A binder at this site must cover nonpolar side chains on a helix and neighboring strands while accommodating the charged groups scattered among them. The target is a DUF3892 domain-containing protein, and the binder is an antibody Fv. All structures and binding effects here come from computation rather than measurement.

Target: MNDKAKIIKVRKNAQGDITDVMLNDGNVYSVNDAVALAKDHKIEGINVGQAKNGREYLRSNPNDIQSDNLDNLPVF

Starting design: VH: QVQLVQSGAEVKKPGASVKVSCKAFGYTFTLSAIHWVRQAPGQGLEWVGWIIINFGLTNYAQKFQGRVTMTRDTSISTAYMELSRLRSDDTAVYYCARRLPRQHYLDIWGQGTMVTVSS VL: DIQMTQSPSSVSASVGDRVTIACRASESIEDGVNWYQQRPGKAPQLLIYAADNLESGVPSRFSGSGSGTDFTLTINSLQPEDFATYYCQQSIDGSWTFGGGTKLEIK

In silico complex, binder last:
């Protein structure tokens, strides 16, 4: 079975930062859970960036598939 | 009734392993994460890690990295925590606790499992 | 990891007293603190989540406040069943941490 975790929807705060994600199981997870998983390479197509203030955030891997980018996912 | 029911007390020798179970009742197990938290006698609570049930994906406290394995069997709604290379300071009550989607807290706790590590 | 420092480590009080327990995070966690009650011999139970939200079924004499790094749990009109140890816990970091606990003893 090759069911890898994949982000299918995102929730954002007023500043546009992702606060929650929906994975392909339909469940909602905090961005903190998602960052921990992404650092361990457990979320398809996602890595972790670091802002200037040290805060970690989710980032799409470089690829040609625009529909997989976090910016293009439905908001919930 | 929503509850988590844990396996019974264990007595182990240093160097052994222990596997504690946590069976969920009254809710959809695969919609949750299970956290494990331990408490040495007379001491405070110490977070061990969590497992996201549907994916089986885990995050462990740095202190336990390499010695703890969290798993689950969704067919029987049961989570497990295995701790290896036991030493006397692993003597504690081990709790499982539920976190539901969108929650950032532990709303239902198991009754605890006493693990005693002694020569 | 974010450290959570609780104070005091213990307090003695009488029924009817107002008790305040403090918790400080080593860095800002906004409102990402939860409070748990643990009665002797029992598993912990959630009291308050996200700094000031009372969990269903928890008596209204319990309240939480704070933001950033400094948080408090307040018990108004202490009752005999409130004899317990109280823990704060941060939920912002992916690696959850608890405070050291505050044991509340009834005089």
């Amino acid at each position: 079975m090759n069911d890898k975790a994949k982000i299918i929807k995102v929730r954002k705060n007023a500043q546009g930062d992702i606060t929650d994600v929906m994975l392909n199981d339909g469940n909602v997870y905090s961005v903190n859970d998602a960052v921990a998983l992404a650092k361990d390479h457990k979320i398809e197509g996602i890595n972790v960036g670091q802002a200037k203030n040290g805060r970690e955030y989710l980032r799409s891997n470089p690829n040609d598939i625009q529909s997989d980018n976090l910016d293009n996912l439905p908001v919930f | 009734q929503v509850q988590l029911v844990q396996s019974g007390a264990e007595v182990k020798k240093p160097g052994a392993s222990v596997k504690v179970s946590c069976k969920a009742f009254g809710y959809t197990f695969t919609l949750s994460a299970i956290h494990w938290v331990r408490q040495a006698p007379g001491q405070g609570l110490e977070w061990v890690g969590w497992i996201i049930i549907n994916f089986g994906l885990t995050n462990y406290a740095q202190k336990f990295q390499g010695r703890v394995t969290m798993t689950r069997d969704t067919s029987i709604s049961t989570a497990y925590m295995e701790l290896s290379r036991l030493r006397s300071d692993d003597t504690a009550v081990y709790y499982c606790a539920r976190r539901l989607p969108r929650q950032h807290y532990l709303d239902i706790w198991g009754q605890g499992t006493m693990v005693t590590v002694s020569s | 990891d974010i450290q959570m420092t609780q104070s005091p480590s213990s307090v003695s009080a009488s029924v009817g007293d107002r008790v305040t327990i403090a918790c400080r995070a080593s860095e800002s966690i906004e409102d990402g603190v939860n409070w748990y009650q643990q009665r002797p011999g029992k598993a912990p139970q959630l009291l308050i989540y996200a700094a000031d939200n009372l969990e269903s079924g928890v008596p209204s004499r319990f309240s939480g406040s704070g933001s950033g790094t400094d948080f408090t749990l307040t018990i108004n009109s202490l009752q005999p069943e409130d004899f317990a140890t109280y823990y704060c816990q941060q939920s912002i970091d992916g690696s959850w941490t608890f405070g050291g606990g505050t044991k509340l003893e009834i005089k």

Numbering runs sequentially along each chain. Binder residues carry VH or VL, and unprefixed residues belong to the target.

Initially, CDR-H2 supplies most of the nonpolar contact, around L23, Y29, A36 and L37. CDR-H3 reaches D33 on the helix and V28 and S30 on a strand, while CDR-L3 meets N32.

With VH F55->Y / VH R99->K / VH H104->N, predicted affinity decreases. Originally, the phenylalanine covers A5, L23 and D25, the arginine pairs with D33, and the histidine rests on S30. The variant cannot be placed reliably, so its contacts offer no explanation.

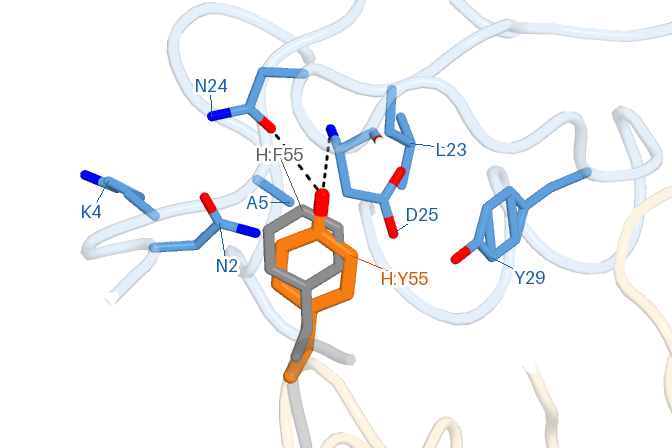
VH F55->Y near A5, L23, D25 and Y29, with the old side chain gray, the new one orange and target residues blue. Here and below, any dashes link polar atoms that lie close in one sampled model; the discussion ignores those that don't recur across predictions.

VH T30->I, in CDR-H1, is computed to be unfavorable. The threonine only grazes N27, and the variant's binding geometry is uncertain, leaving the loss unexplained.

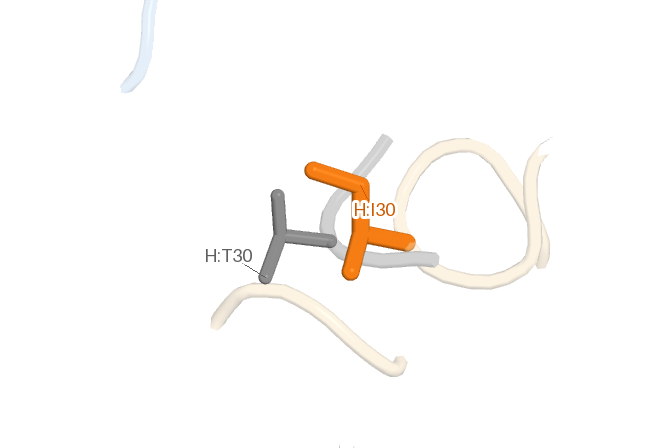
VH T30->I, with no target residue close enough to draw.

VH N54->R / VH N59->M / VL I92->S lowers predicted affinity. VH N54 hydrogen-bonds to D25, VH N59 touches A36, and the VL I92 backbone bonds to N32. Arginine could in principle pair with D25, but no dependable structure supports that.

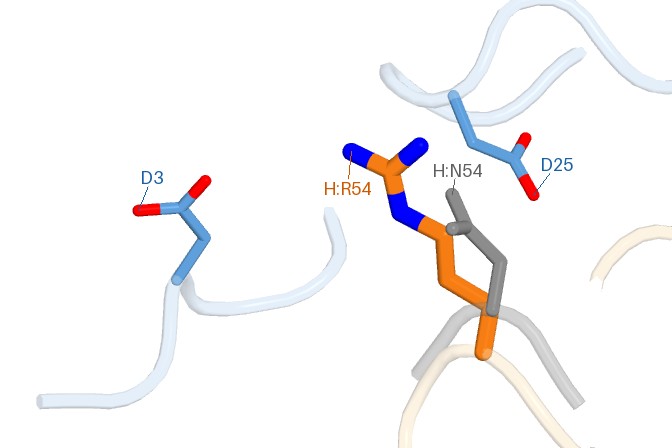
VH N54->R beside D3 and D25.

Predicted affinity falls for VH L31->Y / VH I52->Y / VH L57->G. VH L31 scarcely reaches N27, whereas VH I52 meets Y29 and VH L57 covers L37 and K42. The new arrangement is unresolved, though tyrosine might crowd the interface and glycine leave a gap.

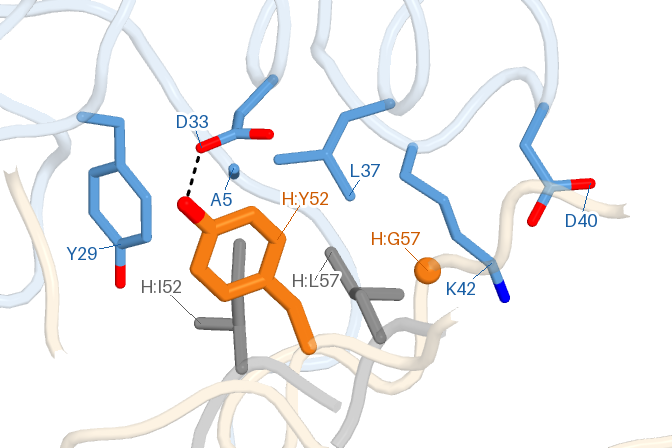
VH I52->Y / VH L57->G among Y29, D33, L37 and K42.

The pair VH W50->R / VH F55->H is computed to be unfavorable. The tryptophan lies across D33, A36 and L37, and the phenylalanine covers the patch around L23. Polar replacements plausibly suit these surfaces less well, although their contacts cannot be assigned.

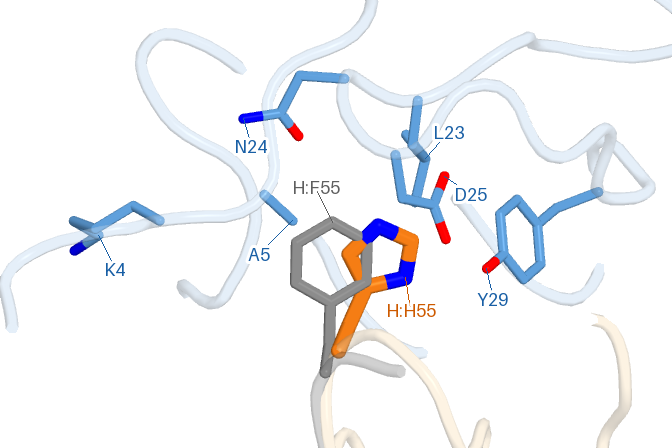
VH F55->H laid onto the earlier pose, near A5, L23, D25 and Y29.

For VH R99->I alone, predicted affinity decreases. No trustworthy complex emerges, but isoleucine cannot keep the salt bridge to D33, which suggests that this charge pair matters.

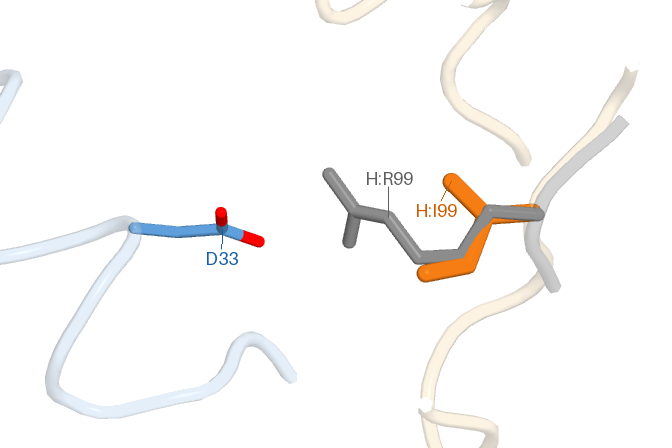
VH R99->I laid onto the earlier pose, beside D33.

VH I52->R / VL I92->T reduces predicted affinity. The former isoleucines contact Y29 and N32, respectively. A charge in the nonpolar part of CDR-H2 may be costly, but the variant's placement is too uncertain to tell.

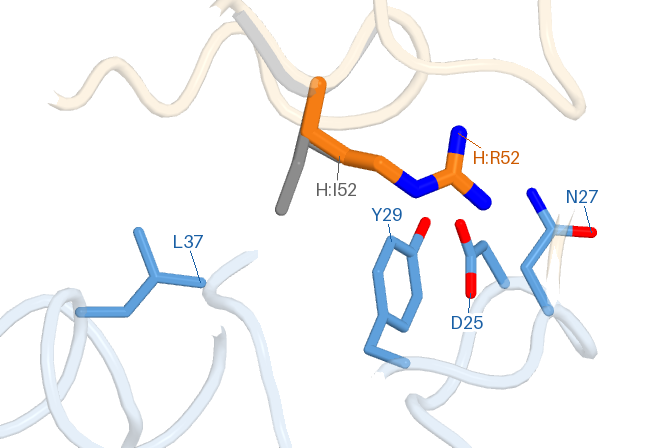
VH I52->R laid onto the earlier pose, near D25, N27, Y29 and L37.

Combining VH L31->N / VH R99->N is computed to be unfavorable. The leucine only brushes N27, while the arginine forms the D33 salt bridge. Losing that charge is a plausible cause, though the model settles on no clear binding mode.

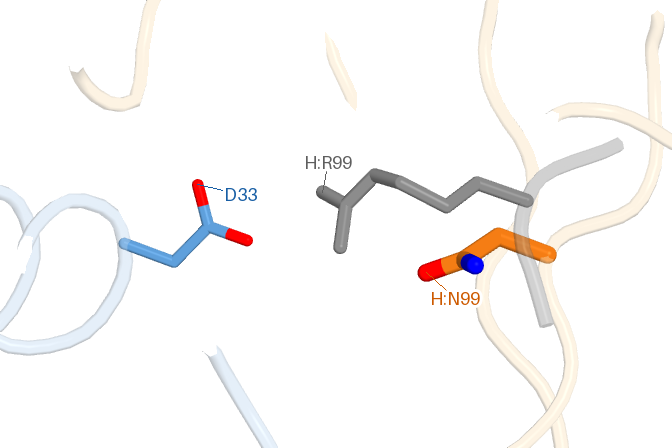
VH R99->N beside D33.

With VH F55->R / VL S91->R, predicted affinity drops. Charges replace the ring beside A5 and L23 and a serine at the fringe of N32, and their new contacts are undetermined. The starting design remains the best design so far.

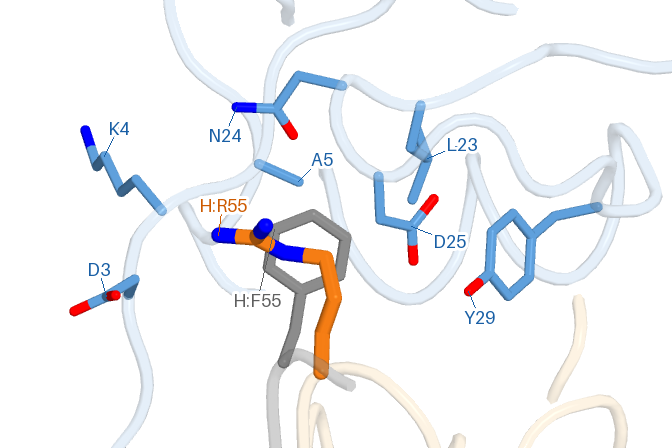
VH F55->R near A5, L23, D25 and Y29.

With VH P101->L / VH H104->Y, predicted affinity increases greatly. In CDR-H3, proline only skims N27 and V28, whereas leucine lies against N27 and Y29. Tyrosine retains the histidine's contact with S30, and VH I52 gains one with D33. Larger side chains probably cover this strand more fully, but neither substitution can be credited alone. Both are carried forward.

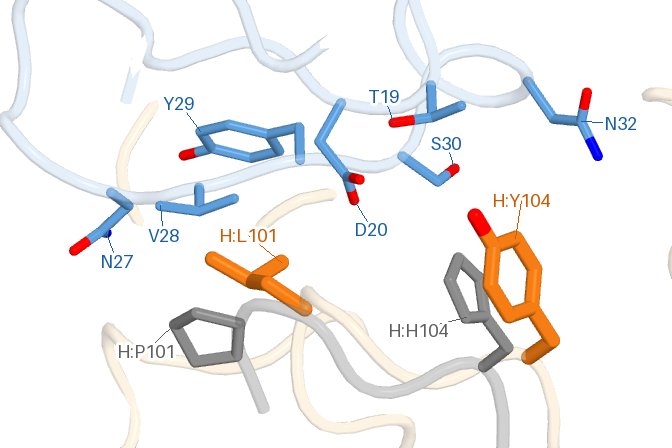
VH P101->L / VH H104->Y near D20, N27, V28, Y29 and S30.

On this new background, VH R102->S is computed to be unfavorable. Serine keeps the V28 contact and removes a positive charge near R11, which ought to ease repulsion. However, VH W50 loses D33 and L37, and VH I52 loses Y29. New CDR-H2 contacts, including a hydrogen bond from VH N54 to Y29, apparently do not compensate.

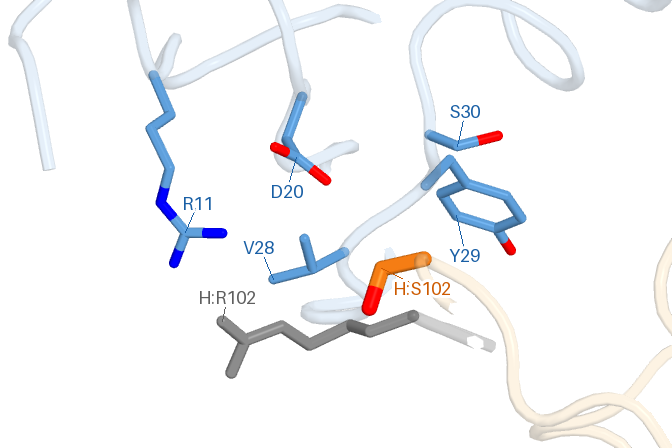
VH R102->S near R11, D20 and V28.

VH R102->H decreases predicted affinity. Where arginine rests against V28, histidine makes only glancing contact with D20, V28 and S30. VH W50 and VH I52 lose the same contacts as with serine, while VH F55 and VH L57 gain some on the helix. Removing the like charge seems insufficient by itself.

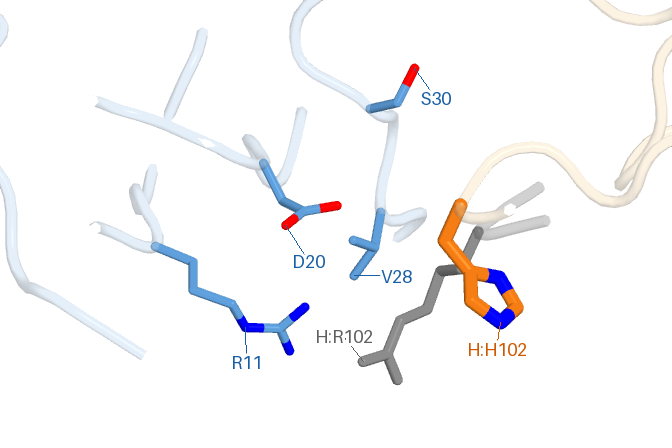
VH R102->H near R11, D20, V28 and S30.

VH F55->Y / VL E30->Y / VL N53->K leaves predicted affinity essentially unchanged. VH Y55 preserves the ring's contacts, reaches M1, and hydrogen-bonds to N24 and the backbone of N24 and D25. VL Y30 newly touches the target's R55, while VL position 53 still has no stable partner. The added bonds may merely repay the cost of displacing water. These substitutions are not kept.

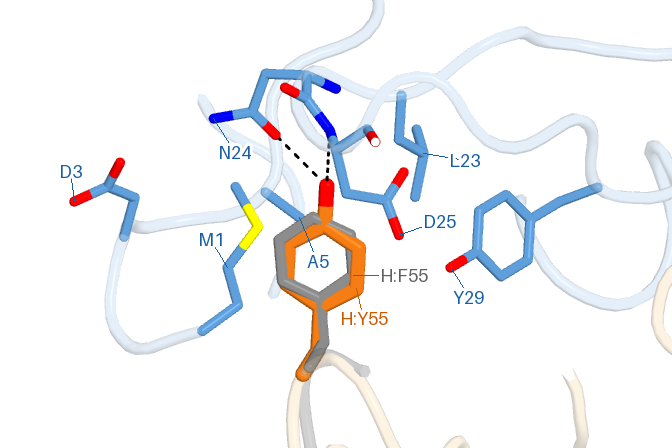
VH F55->Y among M1, A5, L23, N24, D25 and Y29.

VH L57->V is computed to be favorable. Leucine touches L37 and K42, and valine adds A36 and D40. VH I52 and VH F55 also gain L37, and VH F55 reaches K42. The shorter, beta-branched side chain may let CDR-H2 sit closer to the helix. VH W50 loses D33 and L37 and VH I52 loses Y29 here too, so those losses alone cannot explain the results at VH position 102. Valine joins the best design so far.

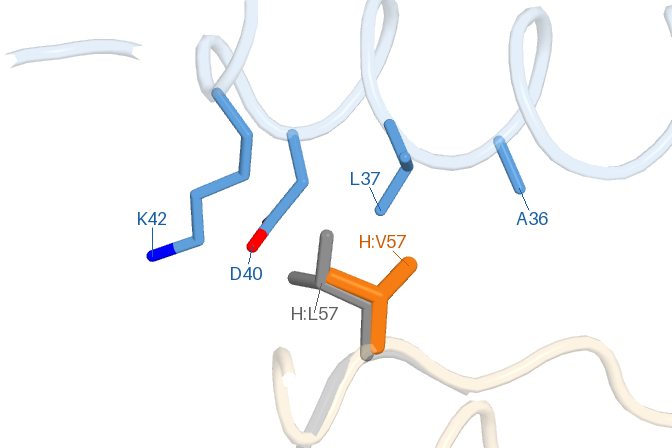
VH L57->V near A36, L37, D40 and K42, with the old binder laid onto the new pose.

Predicted affinity increases for VH L31->N / VH R102->S / VL I92->F. Asparagine, like leucine, hardly reaches N27. Serine removes the charge near R11, stays against V28 and adds a backbone-to-backbone hydrogen bond with it. Phenylalanine preserves the backbone bond to N32 and the contact with R55. Elsewhere, VH Y104 bonds to D20 and VH L101 picks up N27, while a backbone bond from VL S28 to R55 disappears. Since serine alone is computed to be unfavorable on the earlier background, the gain may depend on its companions or on VH V57. All three substitutions are kept.

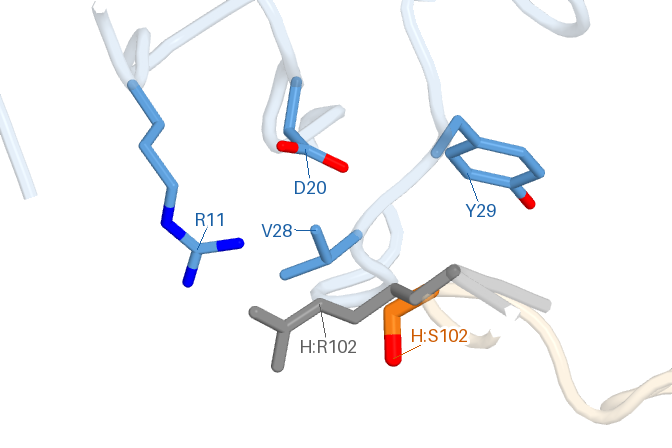
VH R102->S near R11, D20, V28 and Y29.

With VH F55->D, predicted affinity decreases sharply. The ring here contacts A5, L23, Y29, L37 and K42. The variant has no credible docked geometry, but a short carboxylate would probably leave this largely nonpolar patch uncovered and repel D25.

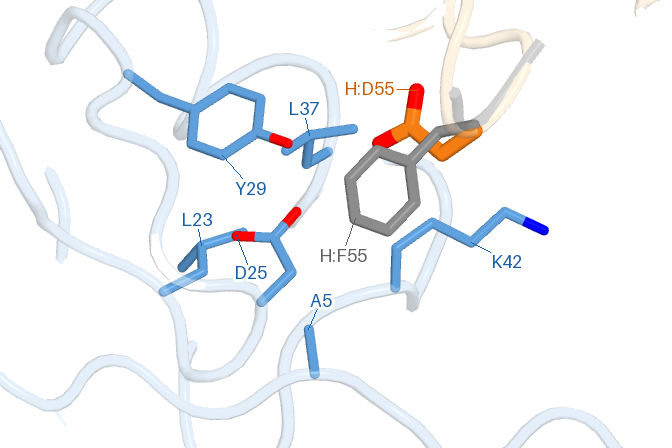
VH F55->D laid onto the earlier pose, among A5, L23, D25, Y29, L37 and K42.

The best design overall carries VH L31->N / VH L57->V / VH P101->L / VH R102->S / VH H104->Y / VL I92->F. Its interface is modelled with confidence, and its predicted affinity is far above that of the start.

Final design: VH: QVQLVQSGAEVKKPGASVKVSCKAFGYTFTNSAIHWVRQAPGQGLEWVGWIIINFGVTNYAQKFQGRVTMTRDTSISTAYMELSRLRSDDTAVYYCARRLLSQYYLDIWGQGTMVTVSS VL: DIQMTQSPSSVSASVGDRVTIACRASESIEDGVNWYQQRPGKAPQLLIYAADNLESGVPSRFSGSGSGTDFTLTINSLQPEDFATYYCQQSFDGSWTFGGGTKLEIK

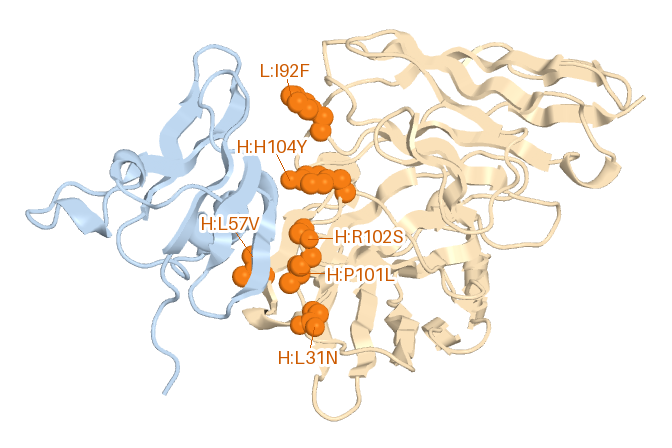
The final complex, with the target pale blue, the binder pale orange and the changed side chains as orange spheres.

For this target, the predictions favor a nonpolar CDR-H2 face: tryptophan at VH 50, isoleucine at VH 52, phenylalanine or perhaps tyrosine at VH 55, and a compact valine at VH 57 against the helix. Polar partners border it, with VH N54 bonding to D25, VH R99 pairing with D33, and the VL 92 backbone meeting N32. Along the strands, they favor leucine at VH 101 together with tyrosine at VH 104, and serine at VH 102 only in combination.

The clearest changes to avoid are an acid at VH 55 and loss of the arginine at VH 99. Isoleucine at VH 30 and histidine at VH 102 are also computed to be unfavorable, and the combined variants caution, less directly, against putting charges into the nonpolar face.